Designing a minibinder against a phage tail assembly chaperone

The binder covered a helical surface on a tail assembly chaperone protein from unclassified Caudoviricetes. Methionines and leucines formed a nonpolar patch there, bordered by polar and charged side chains.

Target sequence: MKKVKICDREFDIDCNALTYIQYRKKFNRGIFEDFEIIQNFITMQTLMANQLKKENPKITEVEITTKLSRLMLKSIDNYIEAVTRIAYICCYTANPKIGEYEDWLKLIKRINTTDDWIVEVTEFAVDNFCG

Starting binder sequence: MTLIDKIEEIFDELIEEFGEYLKDLLQLVKSFLAEAGENENEEDILEMFIILTNYLANEVKEKVTAEIERKFREKVEKKVKELRDFIN

Backbone model:
Amino acid sequence: MKKVKICDREFDIDCNALTYIQYRKKFNRGIFEDFEIIQNFITMQTLMANQLKKENPKITEVEITTKLSRLMLKSIDNYIEAVTRIAYICCYTANPKIGEYEDWLKLIKRINTTDDWIVEVTEFAVDNFCG
Amino acid sequence: MTLIDKIEEIFDELIEEFGEYLKDLLQLVKSFLAEAGENENEEDILEMFIILTNYLANEVKEKVTAEIERKFREKVEKKVKELRDFIN
Repeated sequence: MKKVKICDREFDIDCNALTYIQYRKKFNRGIFEDFEIIQNFITMQTLMANQLKKENPKITEVEITTKLSRLMLKSIDNYIEAVTRIAYICCYTANPKIGEYEDWLKLIKRINTTDDWIVEVTEFAVDNFCG
Repeated sequence: MTLIDKIEEIFDELIEEFGEYLKDLLQLVKSFLAEAGENENEEDILEMFIILTNYLANEVKEKVTAEIERKFREKVEKKVKELRDFIN
């Protein structure tokens, strides 16, 4: 069990074999499918950001974020959905009283694709399943 | 034939010719561009193609040789011209 801050709120997260079963039950998809979506998005965002910096060493982080948000628009939707499903199920594993996915989502007011908690939650979940 | 179909064909050629060096990365980029192209502006798709193939060329230079990088860039440059003609 671990504590993570998501959108200025602290949540307990946990991940075990029940988490895997509940993911399929609640979302009708496998949790590893969403791990792959998240990992591929982070990889591609990093690769393109690094290439943009190499091509223009004076480019700002705001300029990079603005350009990539436009170019990766479809992938951002898939990524956000995968991230919120995994974050929710890990929060639910630690505390089933957080309610349903849609109710939990109302607490998450903004998600930036580069938020530190995304990698923190994803790595925690992967380590508990693969580790 | 769509722009995405052409891009997938280009990546199949790149994988055939350069896959021994970068197969996994080429496949990842191909899959990403195919997904990204389902709903978007053809100029944005071409811009992503150029950014990612420039990244791939730099990976070839770093991990293989400058001669293989030159061959990769020559092939990609020809394909970029073909894609721009297709969009126009």

The 88-residue binder initially met this surface with its second and third helices, which lay over target M44, L47, M48, L71 and M72 and reached the basic K67 and R70. All structures and outcomes described here were computed, and none was verified by experiment. Each mutant was made from, and compared with, the working design, meaning the best one up to that point.

The V29W mutant underperformed in silico. On the second helix, valine had only grazed target M44, whereas tryptophan lay against target M44 and L47. The added contact did not explain the loss, though the ring may have been too bulky.

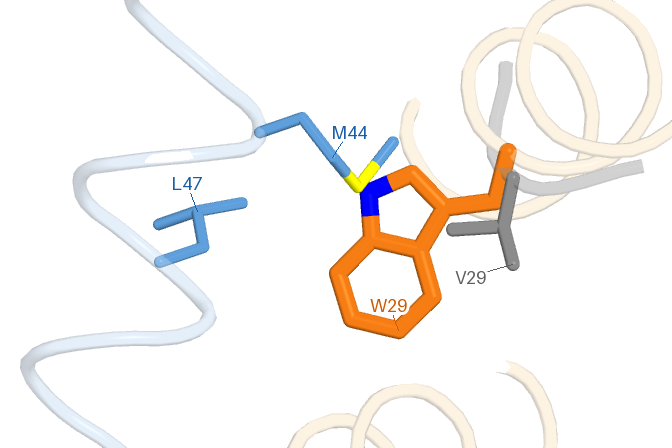
V29W is shown near target M44 and L47, with the old side chain gray, the new one orange and target residues blue. These views use one predicted model apiece and draw its polar contacts as dashes; the discussion ignores those that don't recur across predictions.

E47L, on the third helix, gave a large predicted loss. Glutamate had formed salt bridges with target K67 and R70 while resting against target L71. Leucine kept only the nonpolar contact, suggesting that the charge pairing mattered.

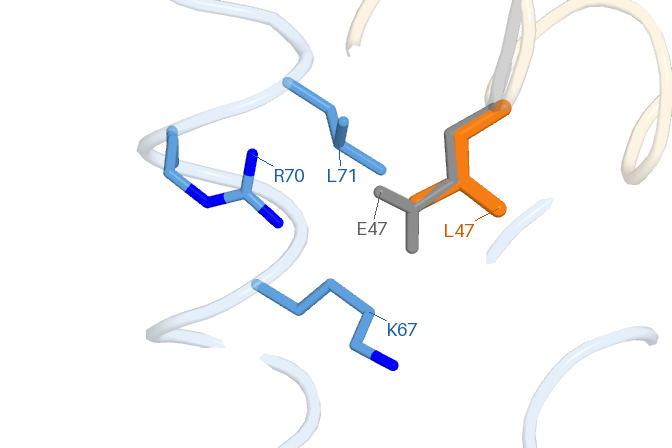
E47L is shown beside target K67, R70 and L71.

L26K+E35V brought a predicted gain and became the working design. Binder position 26 had no stable target contact before or after. At position 35, glutamate's hydrogen bond to target N78 gave way to valine packing against target N40, M44 and M72, with a backbone hydrogen bond to target S75. The binder also shifted, bringing its S31 and A34 onto target N40 while giving up some contacts elsewhere. A nonpolar side chain plausibly suited the methionines, but neither substitution was tested alone.

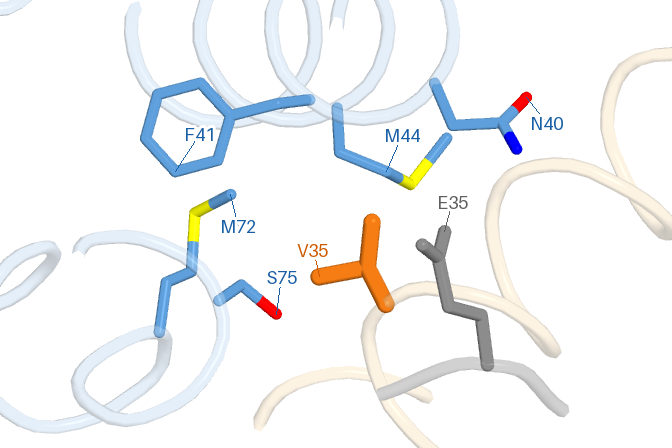
E35V is shown near target N40, M44, M72 and S75, with the old binder laid onto the new pose.

Predicted affinity fell with D44Y+E47W. Both aromatic rings lay against target L71, with tyrosine also meeting target R70 and tryptophan target K67, but the salt bridges from both positions disappeared. Packing against these basic residues apparently did not make up for pairing with their charges.

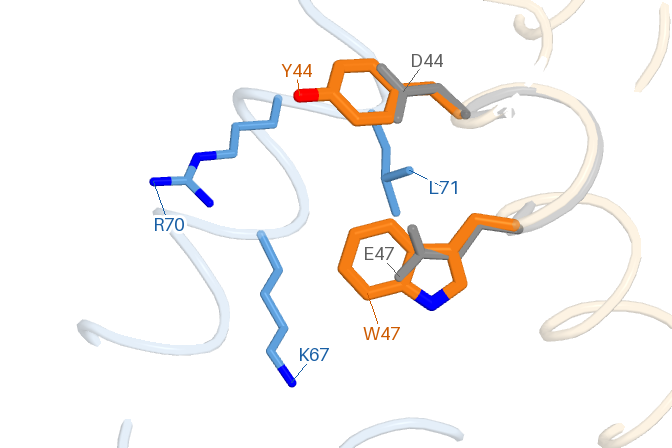
D44Y+E47W is shown with target K67, R70 and L71.

The calculation disfavored E38Q+M48Y. Glutamine, on the second helix, kept the hydrogen bond to target N78 and added contact with target S75. Tyrosine, on the third, stayed on target M48 but exchanged target L71 for M72, and binder F32 lost contact with target M48. The rigid ring may have fitted less well than a flexible methionine.

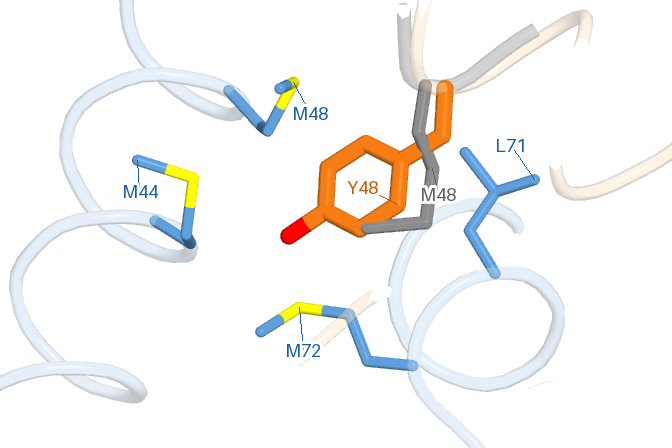
Binder M48Y is shown among target M44, M48, L71 and M72.

S31T+I51S was predicted to be strongly deleterious. Threonine preserved the hydrogen bond to target N40 and reached target T43. Serine at 51, however, scarcely reached target M48 and Q51, where isoleucine had packed, and binder F32, A34 and V35 each lost a contact. The missing nonpolar bulk was a likely cause, though it was not isolated.

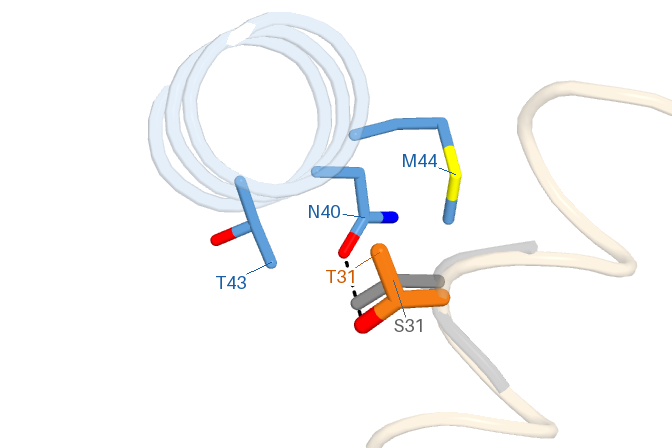
S31T is shown beside target N40, T43 and M44.

V35T+E40S was predicted to be neutral and was not carried forward. Threonine, similar in shape to valine, lost contact with target N40 but retained target M44 and M72 and the backbone hydrogen bond to target S75. In the binder's loop, serine gave up a salt bridge to target K74, which therefore seemed dispensable in this pairing.

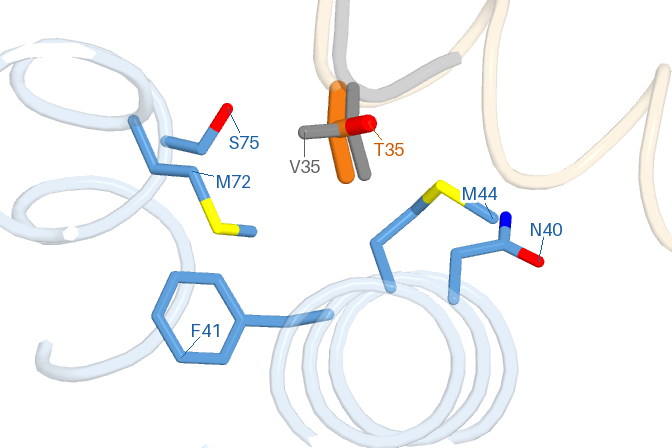
V35T is shown near target N40, M44, M72 and S75.

With Q27F, predicted affinity fell sharply. Glutamine on the second helix had only brushed target N40. Phenylalanine settled against target T43, and binder S31 gained contact with target T43 and M44. These contacts offered no clear reason for the loss.

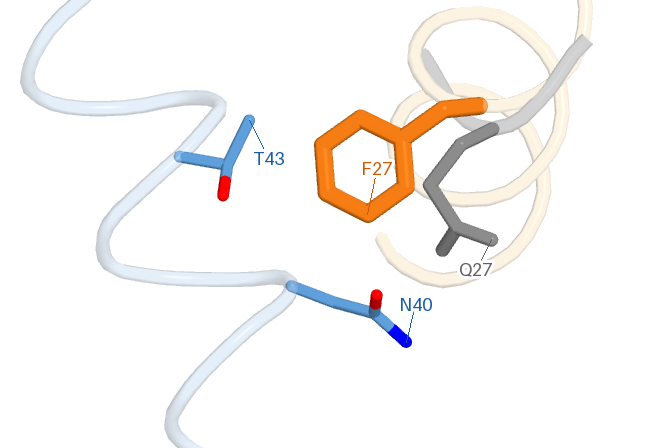
Q27F is shown with target N40 and T43.

E38D+I51N underperformed by a wide margin in silico. Aspartate maintained the hydrogen bond to target N78. Asparagine still met target M48 but no longer target Q51, and binder F32 came away from target M48. As with serine, a polar residue at binder position 51 probably suited this nonpolar patch poorly.

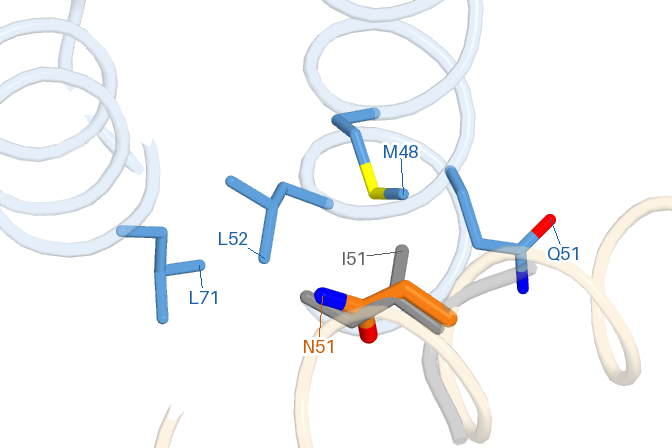
I51N is shown among target M48, Q51, L52 and L71.

L28H+E47S was strongly disfavored by the calculation. Histidine on the second helix kept leucine's contact with target L47 but lost target M44. Serine removed the salt bridges to target K67 and R70 and hardly reached target L71. Either the lost packing or the lost charge pairing could have been responsible.

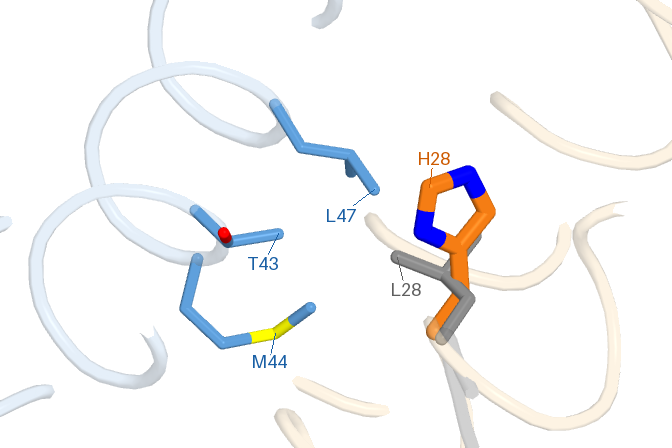
L28H is shown beside target T43, M44 and L47.

E38S+Y55R produced a large predicted loss. The hydrogen bond from binder position 38 moved from target N78 to S75, while arginine on the third helix lay against target L47 and Q51, as tyrosine had. The contacts did not readily explain so large a change, although a charged, flexible chain may have covered the leucine less well than a ring.

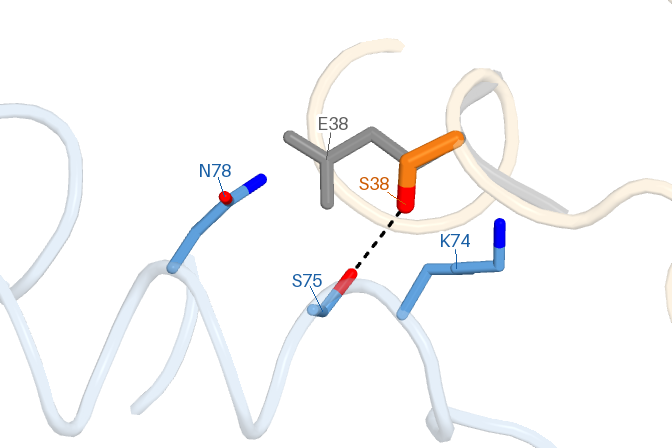
E38S is shown near target K74, S75 and N78.

A34I+E47K was predicted to be deleterious. Isoleucine, although larger than alanine, made only marginal contact with target N40. Lysine stayed against target L71 but lost the salt bridges, placing a positive charge near target K67 and R70, where repulsion may have contributed.

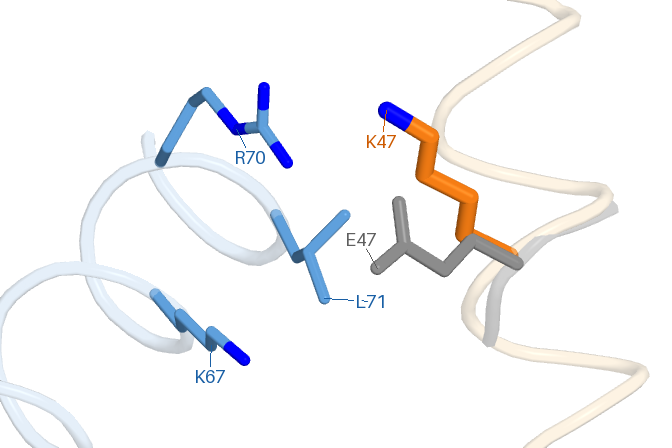
E47K is shown with target K67, R70 and L71.

For L14K, predicted affinity dropped steeply. Neither side chain at this first-helix position made lasting contact with the target, and a new contact between binder S31 and target T43 did not account for the result. Replacing a leucine with a charged residue may have disturbed the binder's own packing.

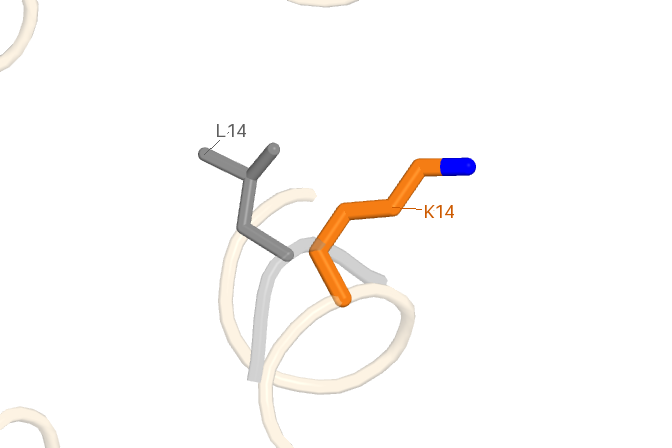
L14K is shown with no target residue close enough to draw.

E47W+Y55T underperformed badly in silico. Tryptophan rested on target L52 and L71 without glutamate's salt bridges, while threonine kept contact with target L47 and hydrogen-bonded to target Q51. Binder F32, E40 and N54 also lost their respective links to target M48, K74 and E55, suggesting a disturbance that spread beyond the substituted positions.

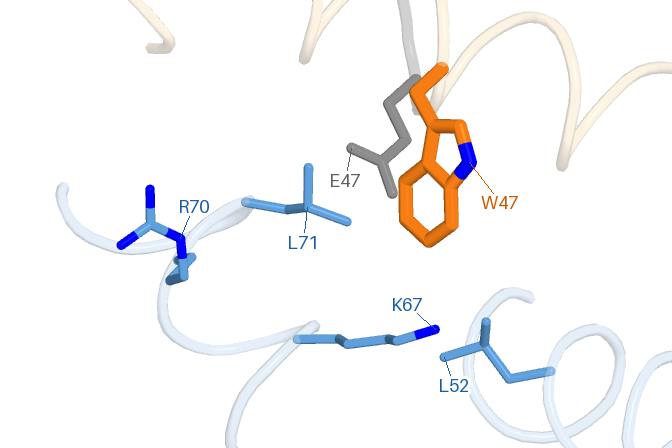
E47W is shown among target L52, K67, R70 and L71.

F11G was favored by the calculation and joined L26K+E35V in the working design. Neither phenylalanine nor glycine at this first-helix position held a steady contact with the target, so the contacts left the gain unexplained. Glycine usually destabilizes helices, which made this a poor basis for a general rule.

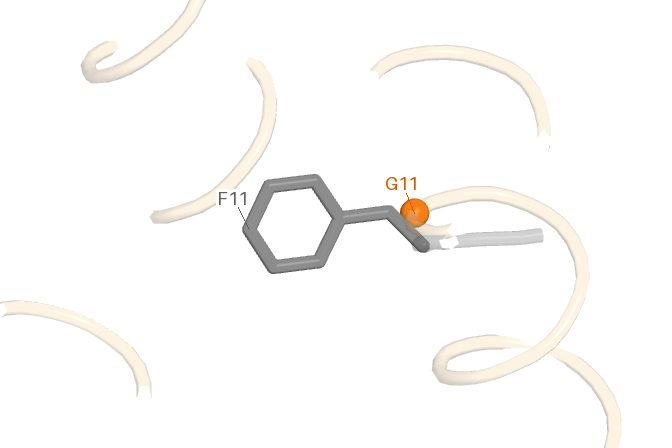
F11G is shown with no target residue near enough to appear.

E38D alone was predicted to be neutral, and the working design kept its glutamate. Aspartate preserved the contact with target K74 and the hydrogen bond to target N78, and also met target S75. This pointed to I51N as the source of the loss in E38D+I51N, although that mutant had lacked F11G.

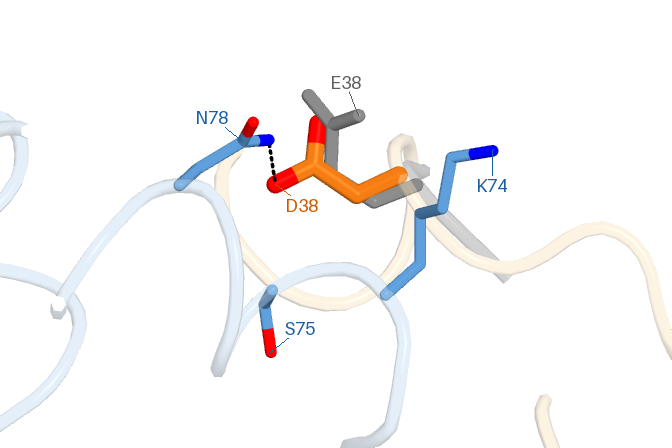
E38D is shown beside target K74, S75 and N78.

E38L left predicted affinity about the same and was not adopted. Leucine lay against target K74 and S75 without the hydrogen bond to target N78. That bond was apparently either unimportant or offset by the new packing.

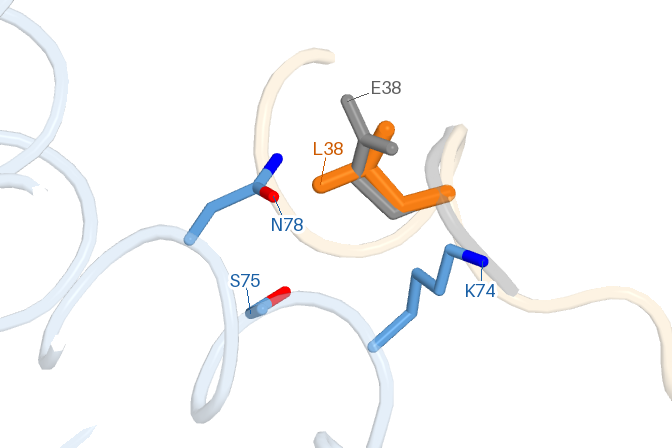
E38L is shown near target K74, S75 and N78.

The best design overall carried F11G+L26K+E35V. It far outperformed the starting binder in silico, and its interface was predicted with confidence.

Final binder sequence: MTLIDKIEEIGDELIEEFGEYLKDLKQLVKSFLAVAGENENEEDILEMFIILTNYLANEVKEKVTAEIERKFREKVEKKVKELRDFIN

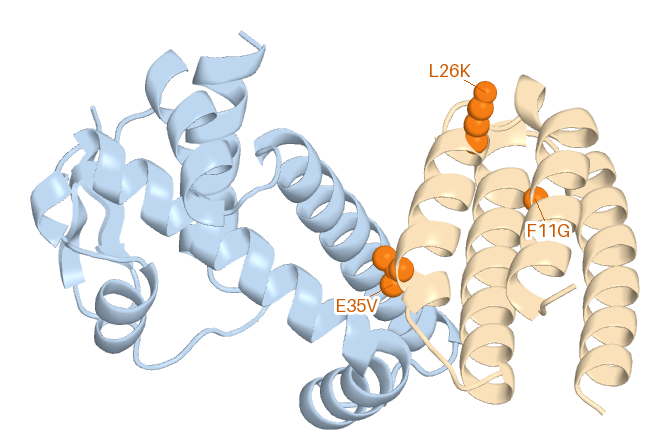
The final complex is shown with the target pale blue, the binder pale orange and the positions changed by F11G+L26K+E35V as orange spheres.

Taken together, the predictions favored nonpolar cover for the target's methionines and leucines, supplied by binder L28, F32, V35, M48, I51, L52 and Y55. A compact, branched side chain appeared to suit position 35. Mutants with a polar residue at 28 or 51, a ring at 48 or no ring at 55 were disfavored, although each carried a second substitution.

Around that patch, the predictions favored complementary charges and hydrogen bonds. The clearest preference was for glutamate at binder position 47, facing target K67 and R70 with support from binder D44, since every mutant that replaced it underperformed. In the final model, binder S31, N54 and N58 hydrogen-bonded to target N40, E55 and Q51, respectively, and binder K30 and E62 paired with target E36 and K54, though none of these links was tested alone. Binder position 38 accepted either an acid or leucine. The calculations argued against large aromatic residues at binder positions 27 and 29, against lysine at 14, and against trading the salt bridges at 47 for nonpolar bulk.